# Nanobody mutations against a Siovirus glutaredoxin domain-containing protein

A methionine on a helix of the target, a glutaredoxin domain-containing protein from Siovirus, met all three CDR loops of the starting nanobody. All structures and binding effects described here came from computation, not experiment.

Target sequence: MQKYTMLTQDNCKYCVAAEGLLASHGHEVDKYDVHDPEVALLVKMLKKTNTVPQLYGPDGQFIGGYTELKEYLNDSST

Starting nanobody: QVQLVESGGGSVQAGGSLRLSCAASGTTSSIDVMGWFRQAPGKEREGVAALNTGSGSTYYADSVKGRFTVSLDNAKNTVYLQMNSLKPEDTALYYCAAAPQVLDLIRRNRKGSYWGQGTQVTVSA

In silico complex, binder last:
Amino acid sequence: MQKYTMLTQDNCKYCVAAEGLLASHGHEVDKYDVHDPEVALLVKMLKKTNTVPQLYGPDGQFIGGYTELKEYLNDSST
Amino acid sequence: QVQLVESGGGSVQAGGSLRLSCAASGTTSSIDVMGWFRQAPGKEREGVAALNTGSGSTYYADSVKGRFTVSLDNAKNTVYLQMNSLKPEDTALYYCAAAPQVLDLIRRNRKGSYWGQGTQVTVSA
């Protein structure tokens, strides 16, 4: 069981899908809304794209969005 | 293992300027991000300005952009926040923060990050 980090926002279908995908692999995720004033500055520092979701692995490595997460979990499931 | 000491807070009239300092000591070689947060009474804490210590890139909240400047003196391990054109809305307790990576500063439990005790800035109308 590993804890991932996800940048999210309201009404994000792929954010919900990414959380479900992680849960199906037995992983937890800490979610941070990109509009939250506490994290908004740090999102500017982290951003790799202007889209959500943006997923980070347990060690802080950037994975990408939903598609990249799916590929990442398939590659590491062996 | 990293200690942060803020200074430079105080009271000023609207339109005035203040310069905050945050001296870092201890095992600072692993710190990749330093910056400033603030919290006014009854409000959520918000990020103000930060920089990447390696690249020197700086980042600002929209509310302070053009008025505040964050900088780093690497020789002294000290980050500064120059605050110009201050407004009453800038009144808050200002915190210095540092971490090995930006993701460490996002965490609500502050795990993996270092925080100062804060310095008060009060801007009178």

Each candidate was built on the reference, meaning the best design so far, and compared with it. Numbering runs sequentially along each chain and follows no antibody scheme.

## Val33Pro+Tyr59Arg

Val33 in CDR1 rested on the target's Met45, and Tyr59 in CDR2 lay against target Lys44 and Met45. The variant was predicted to bind far worse and was dropped. It had no reliable pose. Proline may have distorted CDR1, or arginine may have been repelled by target Lys44, but the two effects could not be separated.

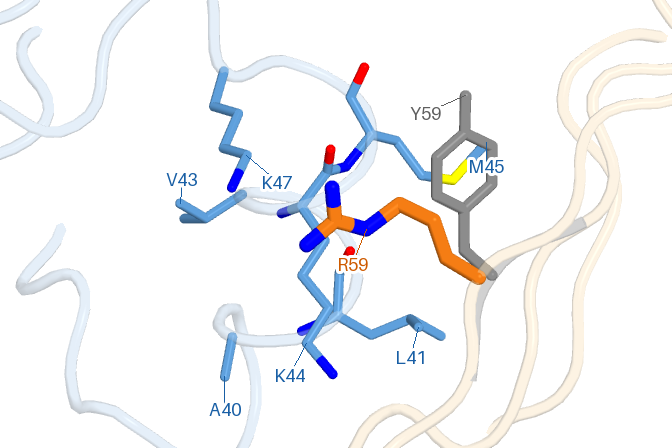
Tyr59Arg overlaid on the reference pose, with the old side chain gray, the new one orange, and target residues including Lys44 and Met45 blue. Throughout, dashed lines are the polar contacts of just the one model drawn; the description keeps to bonds found in a majority of the models.

## Leu51Lys

Leu51 in CDR2 only grazed target Met45. The variant kept about the same predicted affinity, and the reference stayed as it was. The lysine made no lasting contact with the target, which suggested that this position contributed little to the interface.

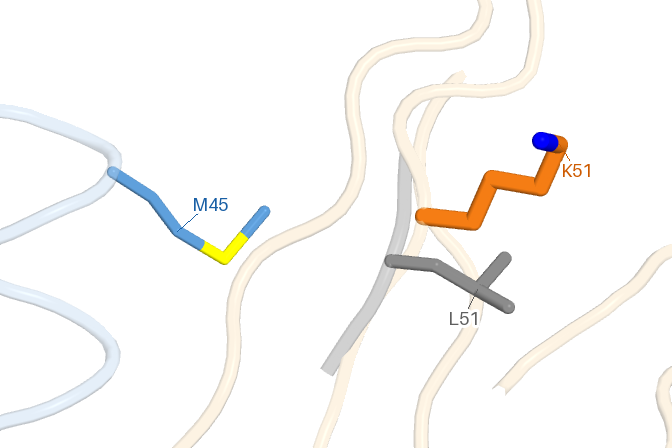
Leu51Lys shown with target Met45.

## Thr28Ile+Ile106Arg

Thr28 in CDR1 had no consistent partner, whereas Ile106 in CDR3 sat among target Tyr32, Leu42 and Leu46. With both mutations, the binder's modelled hold loosened, and neither was kept. The complex could not be modelled with confidence. Placing a charge in a hydrophobic patch was the likelier cause, although Ile106Arg was not tested alone.

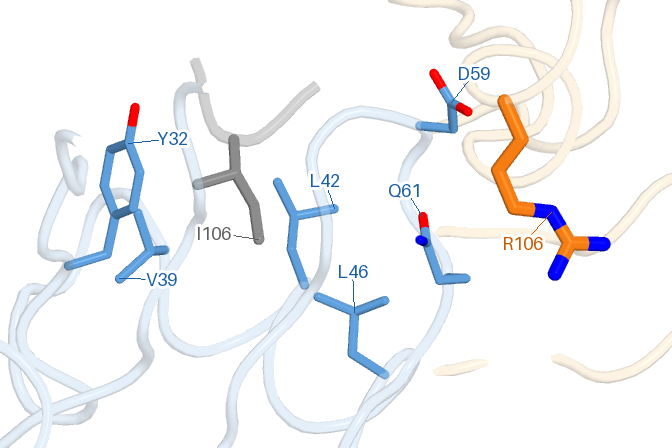
Ile106Arg overlaid on the reference pose beside target Tyr32, Val39, Leu42 and Leu46.

## Asn52Met+Leu105Asn

Asn52 in CDR2 brushed target Met45, and Leu105 in CDR3 leaned on target Leu42. The pair reduced predicted binding and was set aside. No dependable pose emerged. A polar amide would probably replace a leucine-to-leucine contact poorly, but this candidate alone could not assign the loss to either mutation.

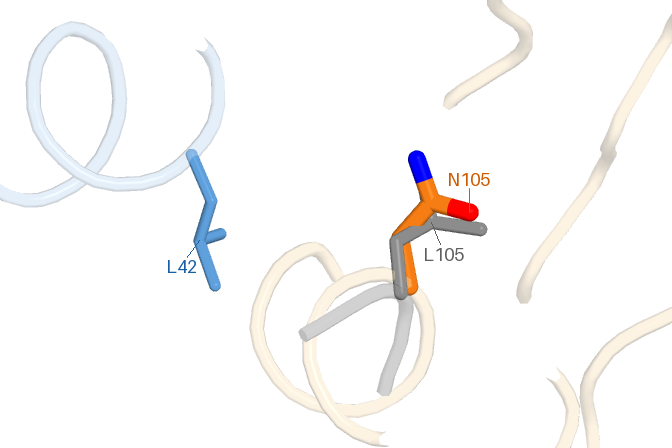
Leu105Asn next to target Leu42.

## Leu105Gly

This mutation removed the binder side chain that lay against target Leu42. The variant was expected to bind worse, so the leucine stayed. Its placement on the target was uncertain. As a single change, it showed that position 105 mattered, probably because leucine covered a nonpolar surface, and perhaps also because glycine made CDR3 more flexible.

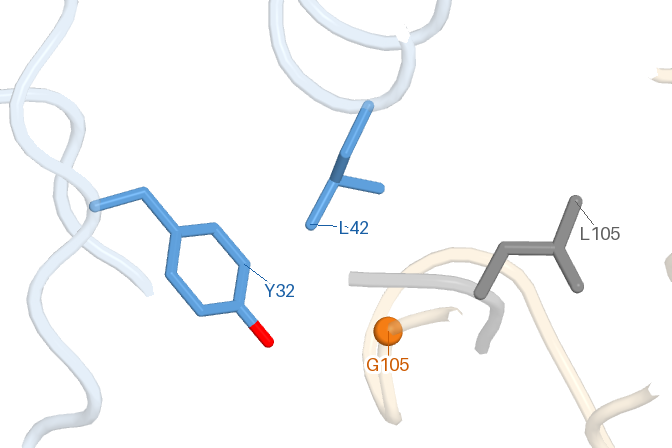
Leu105Gly with target Tyr32 and Leu42.

## Ala50Gln

The small Ala50 in CDR2 touched only Met45 on the target. The variant gained predicted affinity and became the reference.

Gln50 reached across target Leu41, Leu42 and Met45, so its longer side chain probably filled space that alanine had left along the helix. Elsewhere, binder Phe37 and Arg45 gained packing against target Glu38, and binder Ile106 against target Val39. The improvement came even though target Lys44 lost a hydrogen bond with the backbone of binder Tyr60 and a salt bridge with binder Asp62.

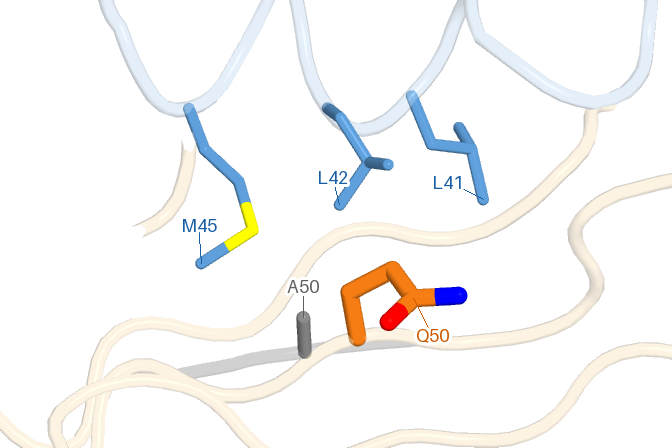
Ala50Gln beside target Leu41, Leu42 and Met45.

## Arg108Leu

Arg108 in CDR3 formed salt bridges with target Asp36 and Glu38 and also lay along the latter. With leucine there, the computed hold weakened, and arginine was retained. Leu108 still touched target Glu38 but could not pair with either carboxylate, which suggested that the positive charge had been useful at this acidic loop.

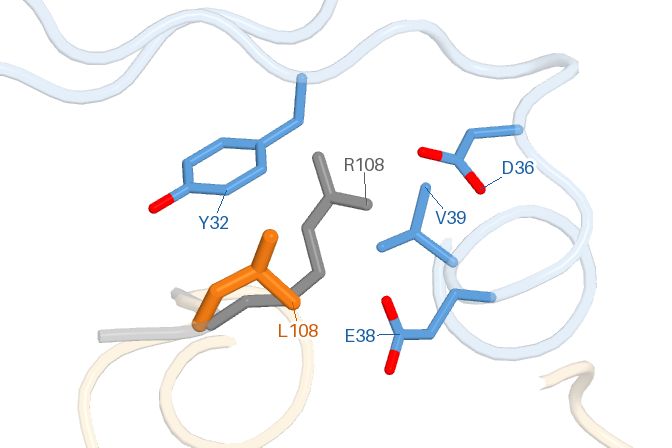
Arg108Leu near target Asp36 and Glu38.

## Leu103Ile

Leu103 in CDR3 nestled against target Tyr56 and Gly60. Exchanging it for its isomer did essentially nothing to predicted binding, and the reference kept leucine. Ile103 had the same partners, while a few contacts elsewhere were gained and others lost. The spot appeared to accept either branching pattern in an aliphatic side chain of this size.

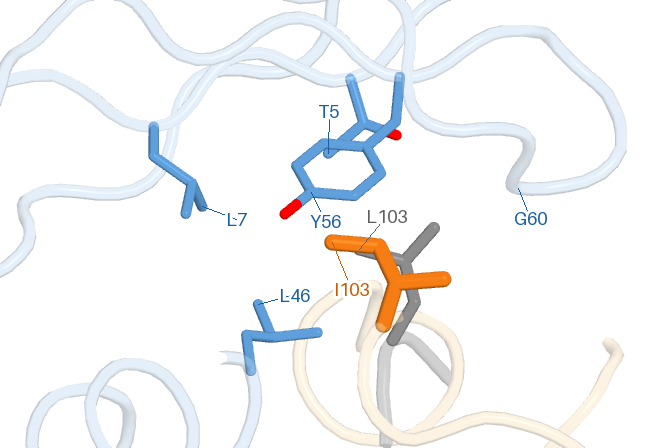
Leu103Ile among target Thr5, Tyr56 and Gly60.

## Arg107Asn+Arg110Ile

In CDR3, Arg107 hydrogen-bonded to target Thr5 and rested on target Tyr32, while Arg110 had no stable contact. The variant was predicted to bind better, and both mutations were carried forward.

Asn107 lay against target Thr5, Asp30 and Tyr32 and hydrogen-bonded to each, and Ile110 met target Asp59. Binder Ile106 lost its packing with target Leu46, as did binder Arg108 with target Glu38. A short amide that both donates and accepts hydrogen bonds plausibly suited these polar strand residues, though the gain belonged to the pair of mutations.

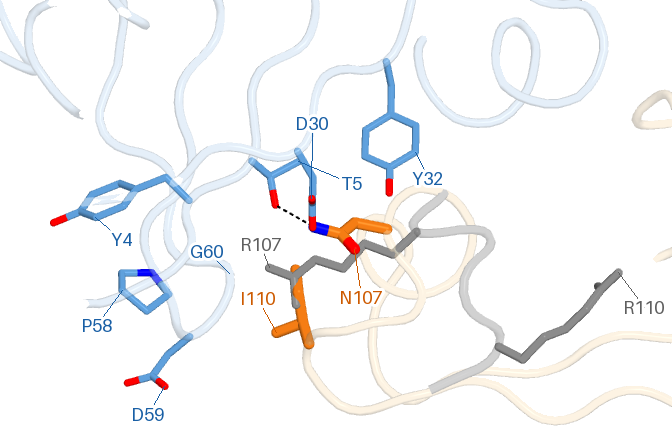
Arg107Asn+Arg110Ile with target Thr5, Asp30, Tyr32 and Asp59.

## Asn109Trp

Asn109 in CDR3 made only glancing contact with target Asp30. The variant suffered a large loss of predicted affinity and was discarded. It gave no trustworthy pose, and so slight an original contact did not explain the drop. The bulky indole may have disturbed the shape of the loop.

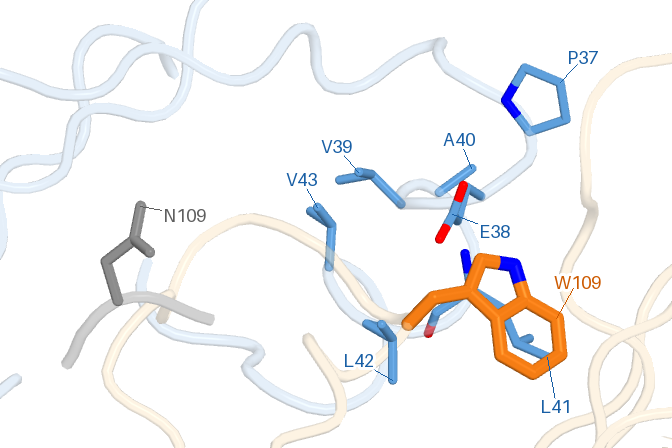
Asn109Trp overlaid on the reference pose, with target residues Pro37 through Val43.

## Asn52Met+Tyr59Val

In CDR2, Asn52 barely reached target Met45, and Tyr59 now lay over target Leu41 and Met45. With these mutations the modelled hold tightened, and the candidate became the reference.

Met52 settled against target Met45, and Val59 kept both of the tyrosine's partners. Binder Arg45 gained a backbone-to-backbone hydrogen bond with target Glu38, and binder Asp62 recovered its salt bridge with target Lys44. In exchange, binder Val33 lost contact with target Met45, and binder Arg108 lost its bridge to target Glu38.

More nonpolar surroundings for the target's methionine may have helped, but neither mutation was isolated. Since Asn52Met was accommodated here, Leu105Asn became the likelier cause of the loss when those two were paired.

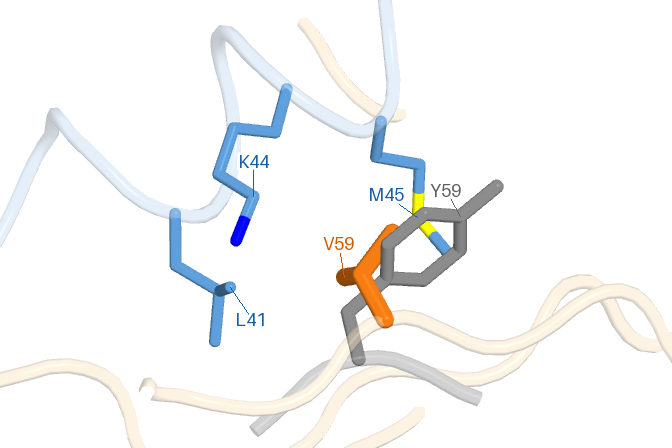
Tyr59Val beside target Leu41, Lys44 and Met45.

## Leu103Glu+Asn107Ser

Binder Leu103 touched target Thr5, Tyr56 and Gly60, and binder Asn107 hydrogen-bonded to target Thr5, Asp30 and Tyr32. The pair sharply reduced predicted binding and was not adopted. The new contacts could not be assigned reliably. Glutamate probably paid a cost for bringing charge to a spot that suited aliphatic residues, and serine may have been too short to reach all of asparagine's partners.

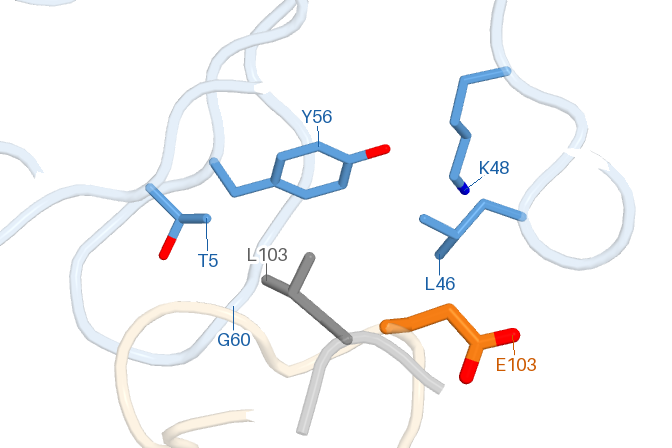
Leu103Glu overlaid on the reference pose near target Thr5, Leu46, Tyr56 and Gly60.

## Leu103Trp+Lys111His

Binder Leu103 occupied the spot by target Thr5, Tyr56 and Gly60, while Lys111 in CDR3 skimmed target Asp59. The variant was computed to bind far worse, leaving the reference unchanged. No convincing pose was found. Tryptophan was probably too large for a space that had accepted leucine and isoleucine, although the histidine could have contributed.

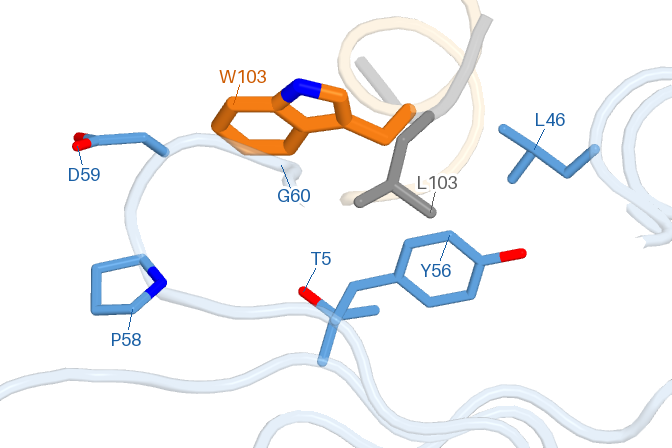
Leu103Trp with target Thr5, Tyr56, Asp59 and Gly60.

## Asn107Lys+Ile110Gln

Binder Asn107 linked target Thr5, Asp30 and Tyr32, and binder Ile110 rested on target Asp59. The variant lost predicted affinity and was dropped.

Lys107 touched target Thr5 and Tyr32 without hydrogen-bonding to them, and Gln110 only brushed target Asp30. Binder Arg108 regained its salt bridge with target Glu38, but binder Arg45 and Gln101 lost their hydrogen bonds to the target backbone. The missing hydrogen bonds were a plausible cause, with the share due to position 110 unresolved.

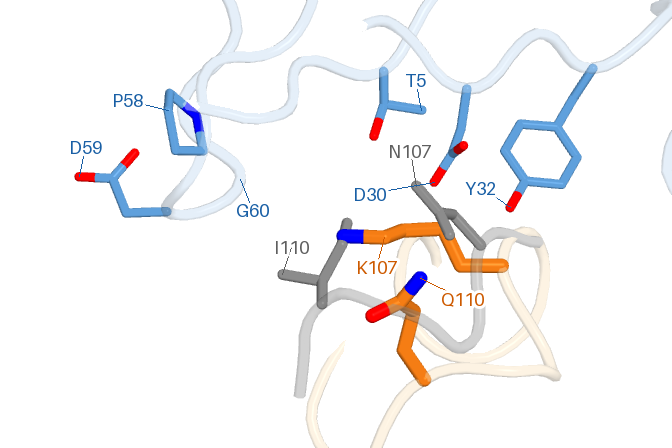
Asn107Lys+Ile110Gln beside target Thr5, Asp30, Tyr32 and Asp59.

## Ser57Ala+Leu105Ala

Ser57 in CDR2 had marginal contact with target Met45, and Leu105 in CDR3 covered target Leu42. With both cut back to alanine, the predicted hold loosened greatly, and the reference stood. The pose was uncertain. The result matched the other replacements of binder Leu105 and suggested that a methyl group was too small there, though Ser57Ala may have added to the loss.

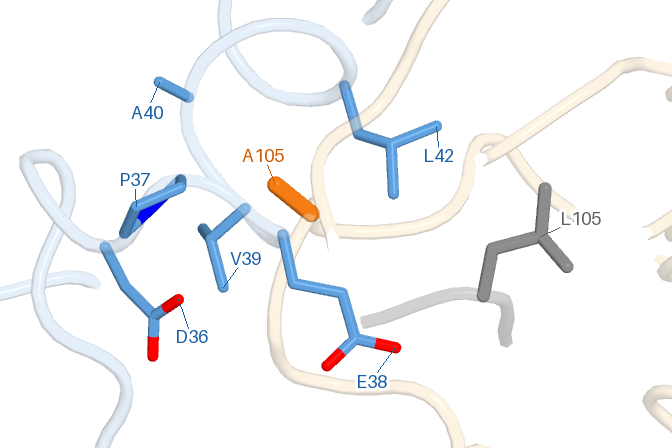
Leu105Ala overlaid on the reference pose near target Glu38, Val39 and Leu42.

## Asn107Leu

Binder Asn107, hydrogen-bonded to target Thr5, Asp30 and Tyr32, was exchanged for a nonpolar residue of similar size. The effect on computed binding was a large reduction, so asparagine stayed.

Leu107 still lay against target Thr5 and Tyr32 but made none of those hydrogen bonds. Binder Arg45 and Gln101 again lost their bonds to the target backbone, while binder Arg108 regained its bridge to target Glu38. This single mutation was the clearest sign that the amide's hydrogen bonding mattered beyond its shape. The contacts did not clearly explain why the loss exceeded that of Asn107Lys+Ile110Gln.

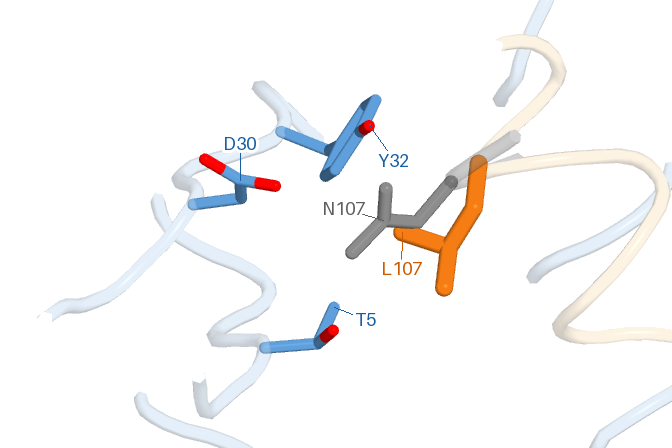
Asn107Leu with target Thr5, Asp30 and Tyr32.

## Ala50Gln+Asn52Met+Tyr59Val+Arg107Asn+Arg110Ile

The best design overall carried these five mutations. It was predicted to bind far better than the starting nanobody, and its interface was modelled with confidence.

Final sequence: QVQLVESGGGSVQAGGSLRLSCAASGTTSSIDVMGWFRQAPGKEREGVAQLMTGSGSTVYADSVKGRFTVSLDNAKNTVYLQMNSLKPEDTALYYCAAAPQVLDLINRNIKGSYWGQGTQVTVSA

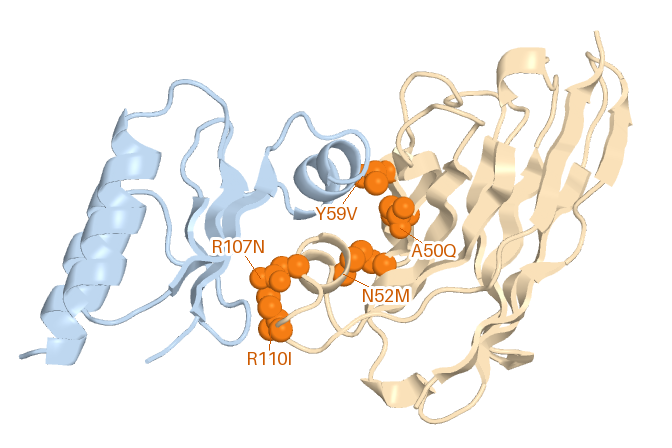
The whole final complex, with the target pale blue, the binder pale orange, and side chains that differ from the start as orange spheres.

## What this target wants from a binder

The predictions favored close cover of the target's hydrophobic helix face at Leu41, Leu42, Met45 and Leu46. CDR2 supplied it through a longer side chain at 50, glutamine, and the nonpolar pair Met52 and Val59. CDR3 added the aliphatic Val102, Leu105 and Ile106.

On the target's strands, they favored a medium-sized aliphatic residue at binder position 103, facing target Tyr56, and asparagine at 107, hydrogen-bonded to target Thr5, Asp30 and Tyr32. At the target's acidic loop, arginine was preferred to leucine at binder position 108. Framework Arg45 and Gly47 bonded to that loop's backbone, though neither was varied.

The predictions argued against shrinking binder Leu105, removing the amide at 107 or placing tryptophan at 109. Less certainly, because the evidence came from paired mutations, they disfavored a polar residue at 105, charge at 103 or 106, a large aromatic at 103, and proline at 33 together with arginine at 59.